Nanobody mutations against a DUF5655 protein

The target was a DUF5655 domain-containing protein from Eubacteriales, possibly a single domain of it: MDVLRFFDRRPRELELYQAFAAKVLAARPDTHIRVLKSQITLENRHGFAFVSLPRRKVGEPSVVVSIGLPYRISSPRIWMAVEPYPNRWTHHLLLSDETQLDAELMGWITEAAAFAAAK

The starting nanobody, numbered sequentially along its chain, was: QVQLQESGGGLVQPGGSLRLSCAASGSSISNYVMGWYRQPPGKQREWVATIRPDGRTNYADSVKGRFAISRDNAKNTVYLQMNDLKPEDTAVYYCNAVWGADDSWGQGTQVTVSS

Modelled complex:
């Protein structure tokens, strides 16, 4: 219900989110998901990954995945990275195709989950 | 997204004090990293101070010892106490709130430090 409303009239974005969430839950079945007005949070003790819609038009249907790490990822996949306080980087990347749910991304999710759990 | 509204700016003489407030609505700020930024005339926006959900703070070197950021989660409000103000502190001051993909900004409040 809330997920369907979040992706109202955005069926491709919903498919991308569902594929992402399924992979995260398969690896981390204790993940708690909350659907908020402007983002979906994936949490253990704290939020470790977030899904949102691009705020500006992009060339194809996409979702934004945001992940928190204690370091800055050096990869062209990272659309934008911000450090709101020392040693805490939020990375934003676009997900436009299921093949992008690869070992590299899932490795970053693993690190982000460990980082959030240790807080 | 959280909505932010700054207040408390104004004209003050060098050495004076001001207290800025940032009232948040639409969401509780308890999970947000809250910050103050400023844009001096003709310059790019620059970071001033940050306060984490756990209360830990960080400051730019130029304001350390003179400015204090604080949060009151019960009032959904963040403050910037500015003491010993200098002409160089003249800027539009912006409140920022960050949590996951939510990176929200207020409209800004003008602070002018002049003789």

All structures and effects on binding here are computed estimates, untested by experiment.

We began with R to Y at position 52, in the binder's CDR2, and modeling suggested a large loss of affinity. The arginine had rested against the target's Y85. With tyrosine there was no reliable binding pose, perhaps because a rigid ring could not adjust to that neighbor as a flexible chain could. The starting sequence remained the working design.

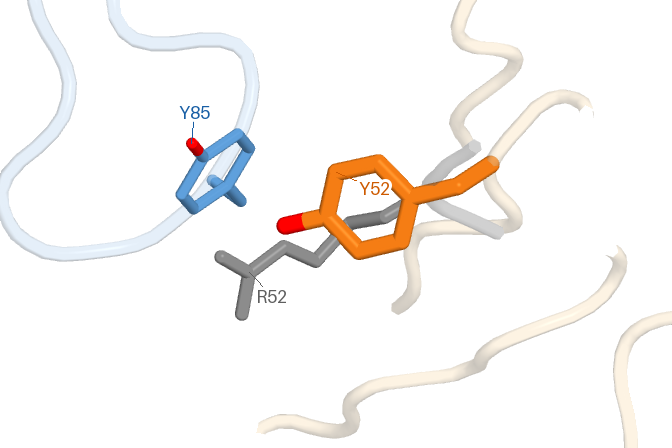
R to Y at binder position 52 beside target Y85, with the old side chain gray, the new one orange and target residues blue. Dashes in these pictures mark polar contacts in a single prediction; only those that persist from model to model count as bonds in the text.

The next step, A to N at position 101 in CDR3, seemed to hurt predicted binding badly. The alanine had used its backbone to hydrogen-bond with the target's Q39 and R55. Asparagine left the complex unresolved, and its larger, polar side chain may not have fitted where the backbone came so close.

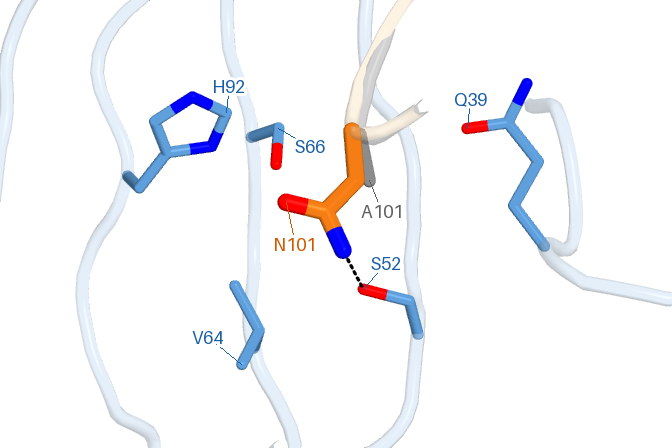
A to N at binder position 101, with target Q39, S52, V64, S66 and H92.

With R to W at position 52 and A to L at position 101, the working design was expected to remain by far the better binder. No dependable pose emerged. Both mutations added bulk, one beside the target's Y85 and the other near its Q39, and either could have been responsible.

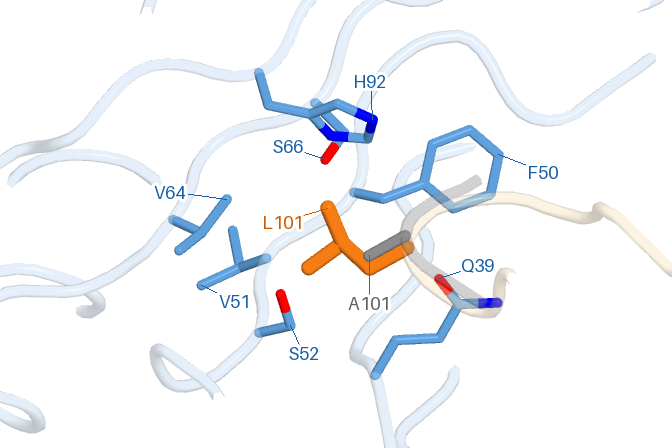
An overlay of A to L at binder position 101, with target Q39, F50, S52 and H92.

Modeling suggested that, upon T to S at position 50 and R to L at position 52, the binder gained affinity. Serine kept threonine's hydrogen bond to the backbone of the target's P84, and leucine took over the contact with Y85. The binder's framework W47 also settled against the target's P86. A nonpolar chain plausibly suited the tyrosine ring, though the two mutations shared the credit. Both entered the working design.

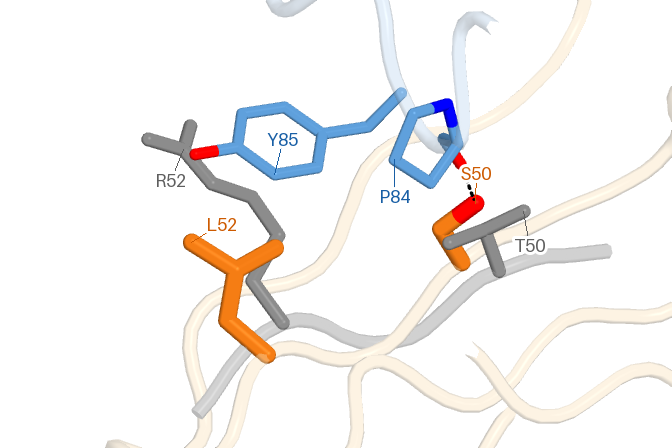
T to S at binder position 50 and R to L at 52, with target P84 and Y85.

In CDR3, V to P at position 98 with G to R at position 100 appeared very damaging in the model. The valine had leaned on the target's P84, while the glycine had only grazed Q39, F50, S66, T90 and H92. The variant could not be placed with confidence. Proline may have distorted the loop, or arginine may have found no room.

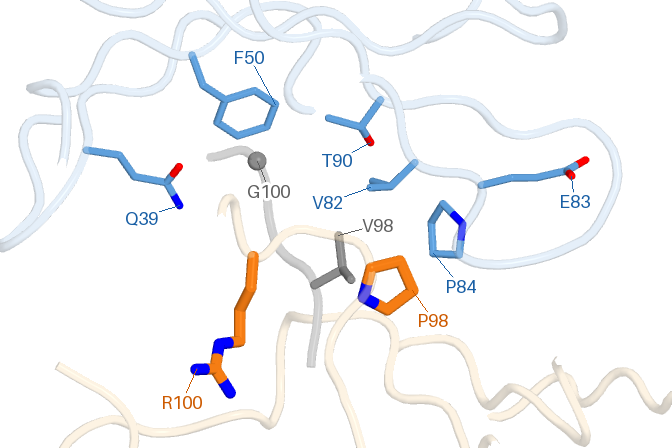
An overlay of V to P at binder position 98 and G to R at 100, with target Q39, F50, P84 and T90.

Then came L to P at position 52, V to L at position 98 and D to E at position 103, and the working design was predicted to be outperformed. Proline still met the target's Y85, and leucine still met P84. Position 103 exchanged a faint touch on the target's V82 for one on R55, while the binder's Q1 lost its hydrogen bond and packing with R55. These contacts did not explain the gain. All three mutations were carried forward.

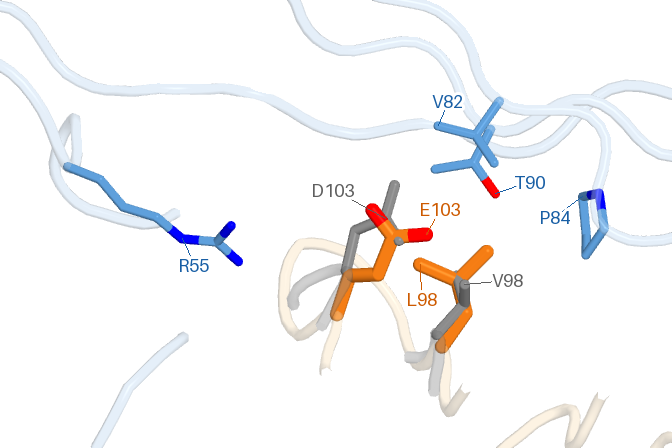
V to L at binder position 98 and D to E at 103, with target R55, V82, P84 and T90.

Upon N to D at position 58 and L back to V at position 98, the binder gained modeled affinity. Position 58 stayed against the target's Y85 and P86, and position 98 against P84. The differences lay elsewhere: the binder's D54 formed a salt bridge with the target's R88, its R56 made a backbone hydrogen bond to Y85, and its V33 let go of Y85. CDR2 may have seated itself better, though neither mutation was isolated. This became the working design.

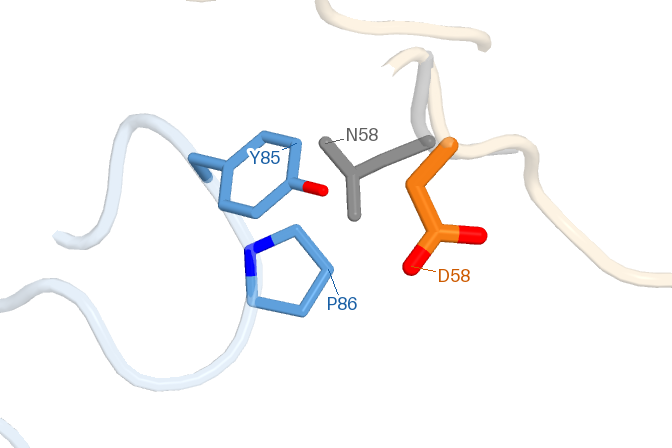
N to D at binder position 58, with target Y85 and P86.

A to D at position 101 seemed to hurt greatly, by the computed estimate. The binder adopted a different pose, with the aspartate against the target's F50 in place of alanine's backbone hydrogen bonds to Q39 and R55. As with asparagine, the likely lesson was that this spot could not accommodate a larger, polar group.

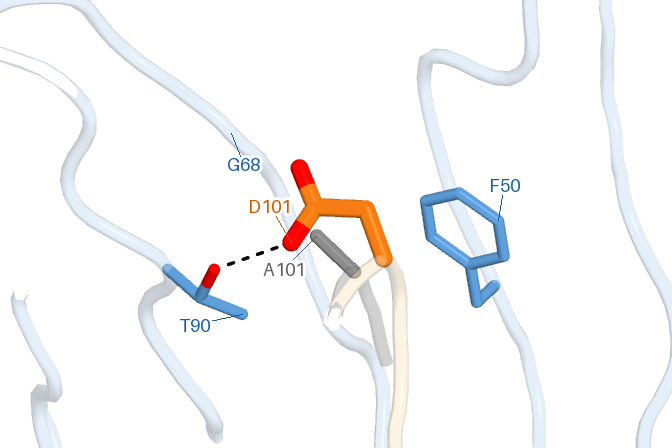
An overlay of A to D at binder position 101, with target F50, G68 and T90.

Against P to R at position 52, D to S at position 58 and A to P at position 101, the working design was predicted to bind far better. The pose shifted, taking positions 52 and 58 from the target's Y85 to Y71, while the new proline just brushed M106 and T110. The binder lost the bonds from D54 and R56, along with W99's contact with the target's F50. Proline has no backbone NH to donate, which may have mattered at 101.

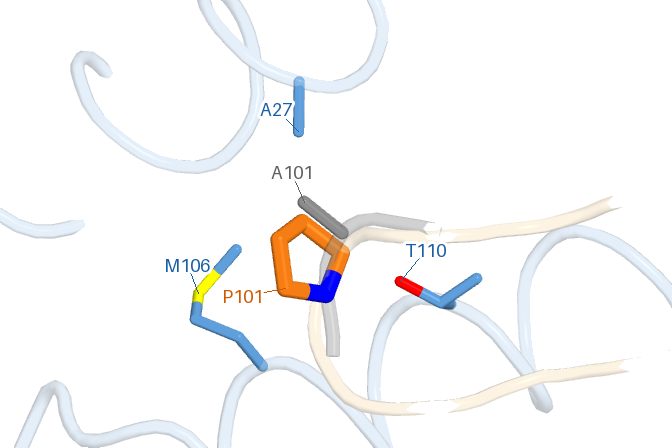
An overlay of A to P at binder position 101, with target A27, M106 and T110.

Modeling suggested that, upon P to L at position 52 alone, the binder gained affinity. Like proline, leucine lay against the target's Y85 and R88. The backbone hydrogen bond to Y85 passed from the binder's R56 to T57, and the salt bridge from its D54 disappeared. Leucine's longer reach and freer backbone may have outweighed that loss, and it joined the working design.

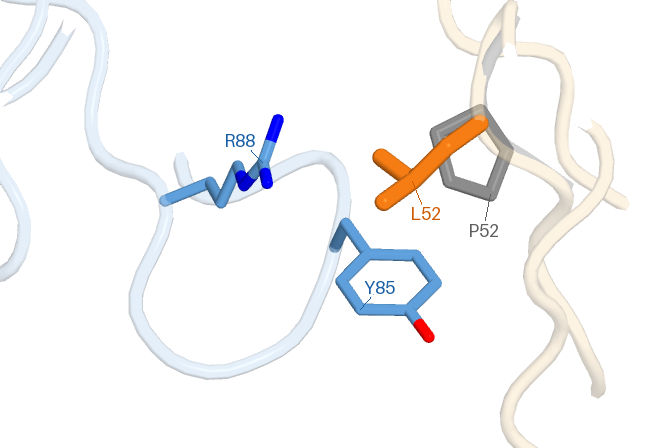
P to L at binder position 52, with target Y85 and R88.

V to Y at position 98 together with G to L at position 100 looked very harmful to predicted binding. No trustworthy pose was found. A large ring replaced the valine beside the target's P84, and a branched chain replaced the glycine near F50 and T90, so crowding at either site was plausible.

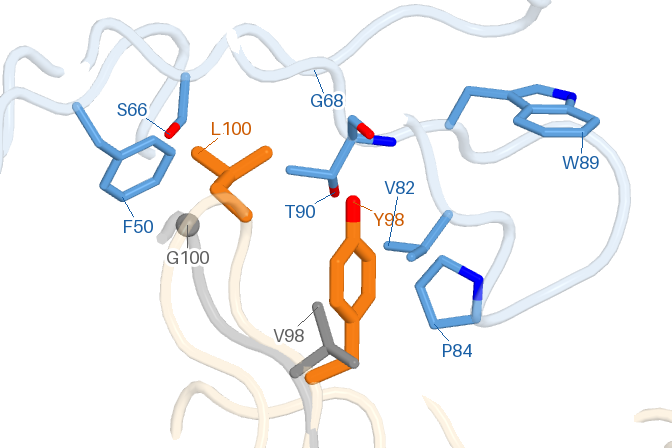
An overlay of V to Y at binder position 98 and G to L at 100, with target F50, V82, P84 and T90.

With S to T at position 50, L to R at position 52 and G to L at position 100, the working design was expected to stay far ahead. The serine had bonded to the target's P84 and touched Y85, and the leucine had covered Y85 and R88. Now the binder had no clear placement. Threonine and arginine had allowed a pose in the starting design, which cast suspicion on position 100 without proving it responsible.

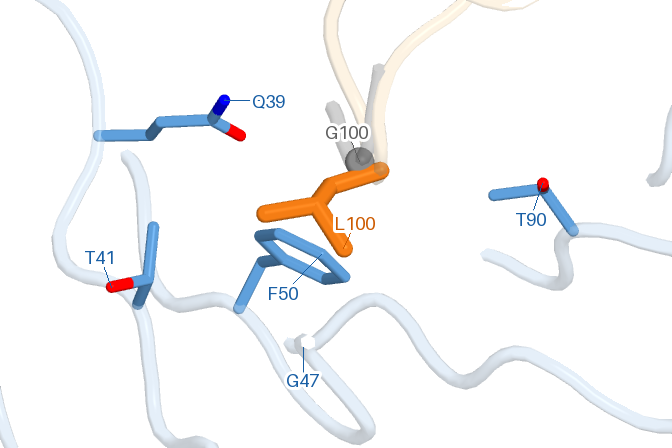
An overlay of G to L at binder position 100, with target Q39, T41, F50 and T90.

Upon L to F at position 52 and G to P at position 100, the binder lost much of its modeled affinity. Its pose became uncertain. Phenylalanine put a ring beside the target's Y85, as the earlier tyrosine had, and proline stiffened CDR3 where glycine had allowed the most freedom. Their effects could not be separated.

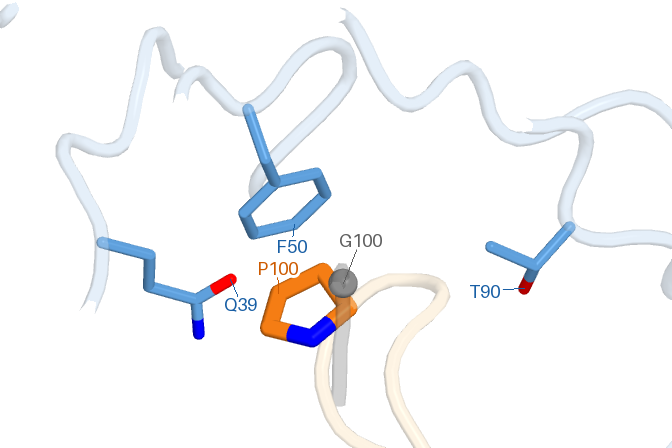
An overlay of G to P at binder position 100, with target Q39, F50 and T90.

D to L at position 58 seemed to hurt predicted binding severely. Aspartate had touched the target's Y85 and P86, whereas leucine reached only Y85. The binder's S50 lost Y85 and its L52 lost R88. Its V33 regained Y85, and its R56 moved away from the like-charged R88, but these changes did not compensate. A small polar residue at 58 may have helped to position CDR2.

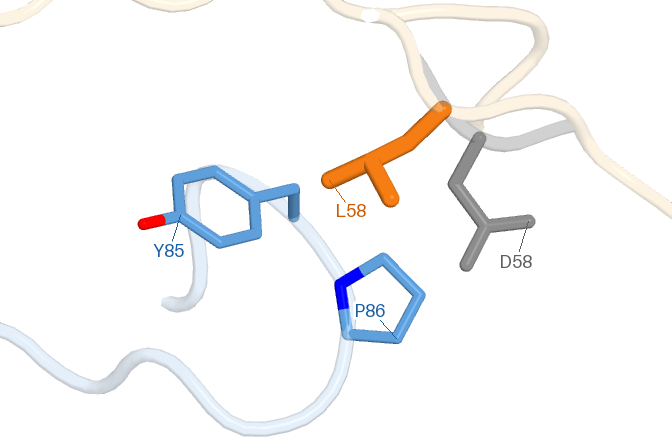
D to L at binder position 58, with target Y85 and P86.

Compared with V to I at position 33, in CDR1, plus L to R at position 52, the working design was predicted to be much the better binder. Isoleucine kept the target's P84 and added Y85. Arginine kept Y85 but lost R88, possibly through charge repulsion. The binder's S50 contact and T57 hydrogen bond with Y85 also vanished, so an added contact at 33 came with a looser CDR2.

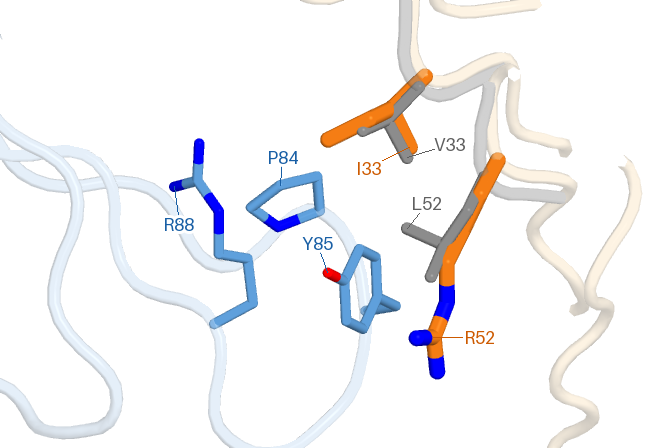
V to I at binder position 33 and L to R at 52, with target P84, Y85 and R88.

Modeling suggested that, upon S to A at position 50, I to P at position 51 and D to L at position 102, affinity fell sharply. No convincing complex formed. Alanine removed the hydroxyl near the target's P84, and proline constrained a position that had only skimmed Y85. Leucine could not replace the aspartate's hydrogen bond to the target's S38 or its salt bridge with R55. Any of these could have contributed.

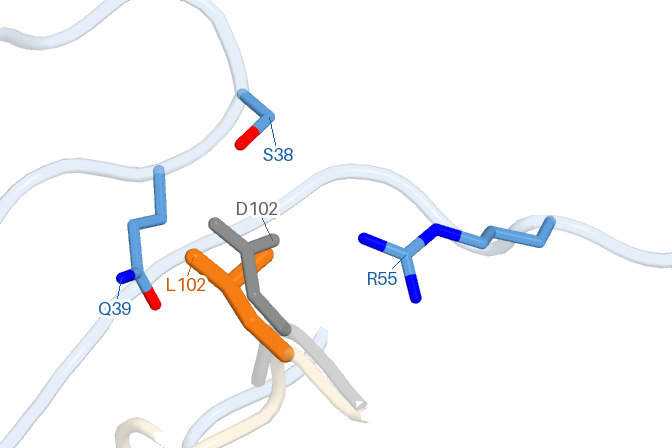
An overlay of D to L at binder position 102, with target S38, Q39 and R55.

S to D at position 50, on its own, appeared highly detrimental in the model, and left no reliable pose. Serine, like threonine before it, could donate a hydrogen bond to the backbone of the target's P84. Aspartate normally cannot, and it would probably have set a negative charge against a carbonyl oxygen.

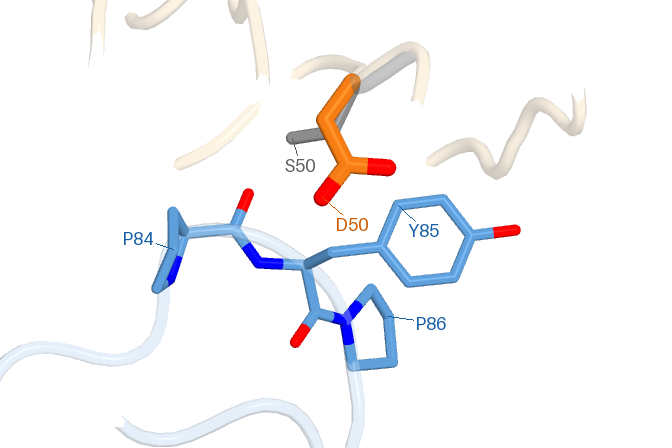
An overlay of S to D at binder position 50, with target P84, Y85 and P86.

With V to I at position 33, S to T at position 50 and D to S at position 58, the working design was expected to remain much the stronger binder. The variant's placement was unresolved. All three positions had bordered the target's loop from P84 to P86. Extra methyl groups at 33 and 50 may have crowded it, or the aspartate may have been missed.

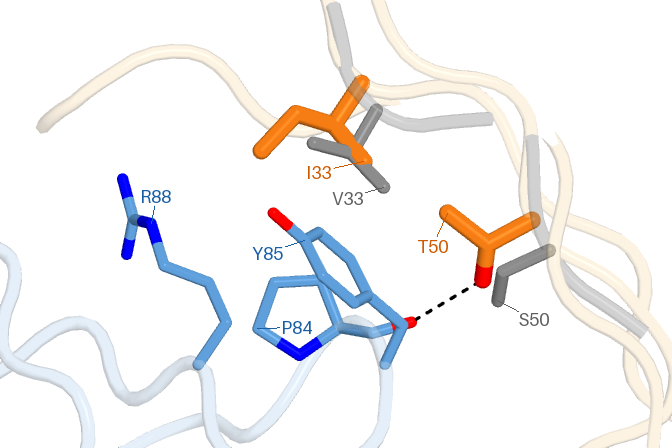
V to I at binder position 33 and S to T at 50, with target P84, Y85 and R88.

Upon L to Q at position 52, the binder lost a great deal of predicted affinity. Glutamine touched the target's Y85 and even hydrogen-bonded to it, but gave up R88. The binder's V33 gained Y85, while its S50 lost that contact and its T57 lost the backbone hydrogen bond. A new polar bond was apparently a poor trade for leucine's nonpolar fit.

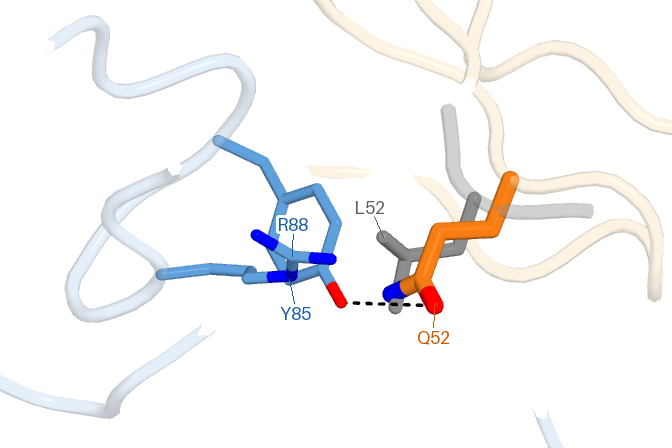
L to Q at binder position 52, with target Y85 and R88.

The best design overall was therefore the one reached with P to L at position 52. It differed from the start by T to S at position 50, R to L at position 52, N to D at position 58 and D to E at position 103. It was predicted to bind far better than the start, with a confidently modeled interface.

Its sequence was: QVQLQESGGGLVQPGGSLRLSCAASGSSISNYVMGWYRQPPGKQREWVASILPDGRTDYADSVKGRFAISRDNAKNTVYLQMNDLKPEDTAVYYCNAVWGADESWGQGTQVTVSS

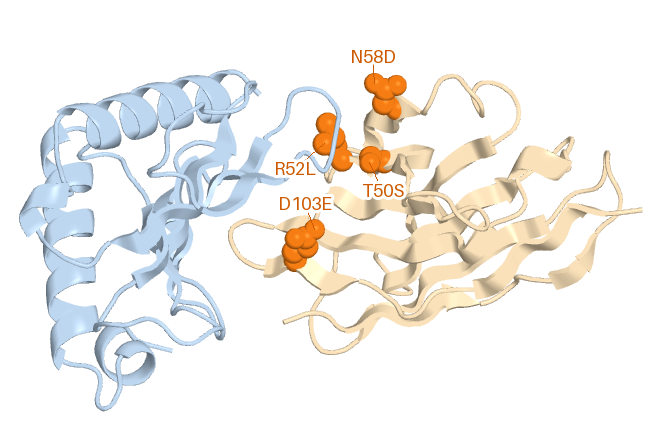
The whole final complex, with the target pale blue, the binder pale orange and side chains that differ from the start as orange spheres.

So what did this target want? The predictions favored a close fit around its loop from P84 to R88. On the binder, that meant a small hydroxyl side chain at 50 to bond with the target's P84 backbone, leucine at 52 against Y85 and R88, and a small polar residue at 58, aspartate in the best design, against Y85 and P86. The binder's V33, V98 and W47 supplied nonpolar contacts with the two prolines, and its T57 backbone bonded to Y85.

At the other patch, the predictions favored keeping CDR3 largely as it began. The binder's W99 covered the target's L36, T41 and F50, the backbones of W99 and A101 bonded to Q39, and D102 engaged S38 and R55. Every variant that replaced G100 or A101 fared far worse, although only position 101 was tested alone.

The modeled results argued against enlarging those two small residues, against aspartate at 50 or leucine at 58, and against aromatic rings, glutamine or a return to arginine at 52. They favored modest side chains that let both binder loops lie close to the target.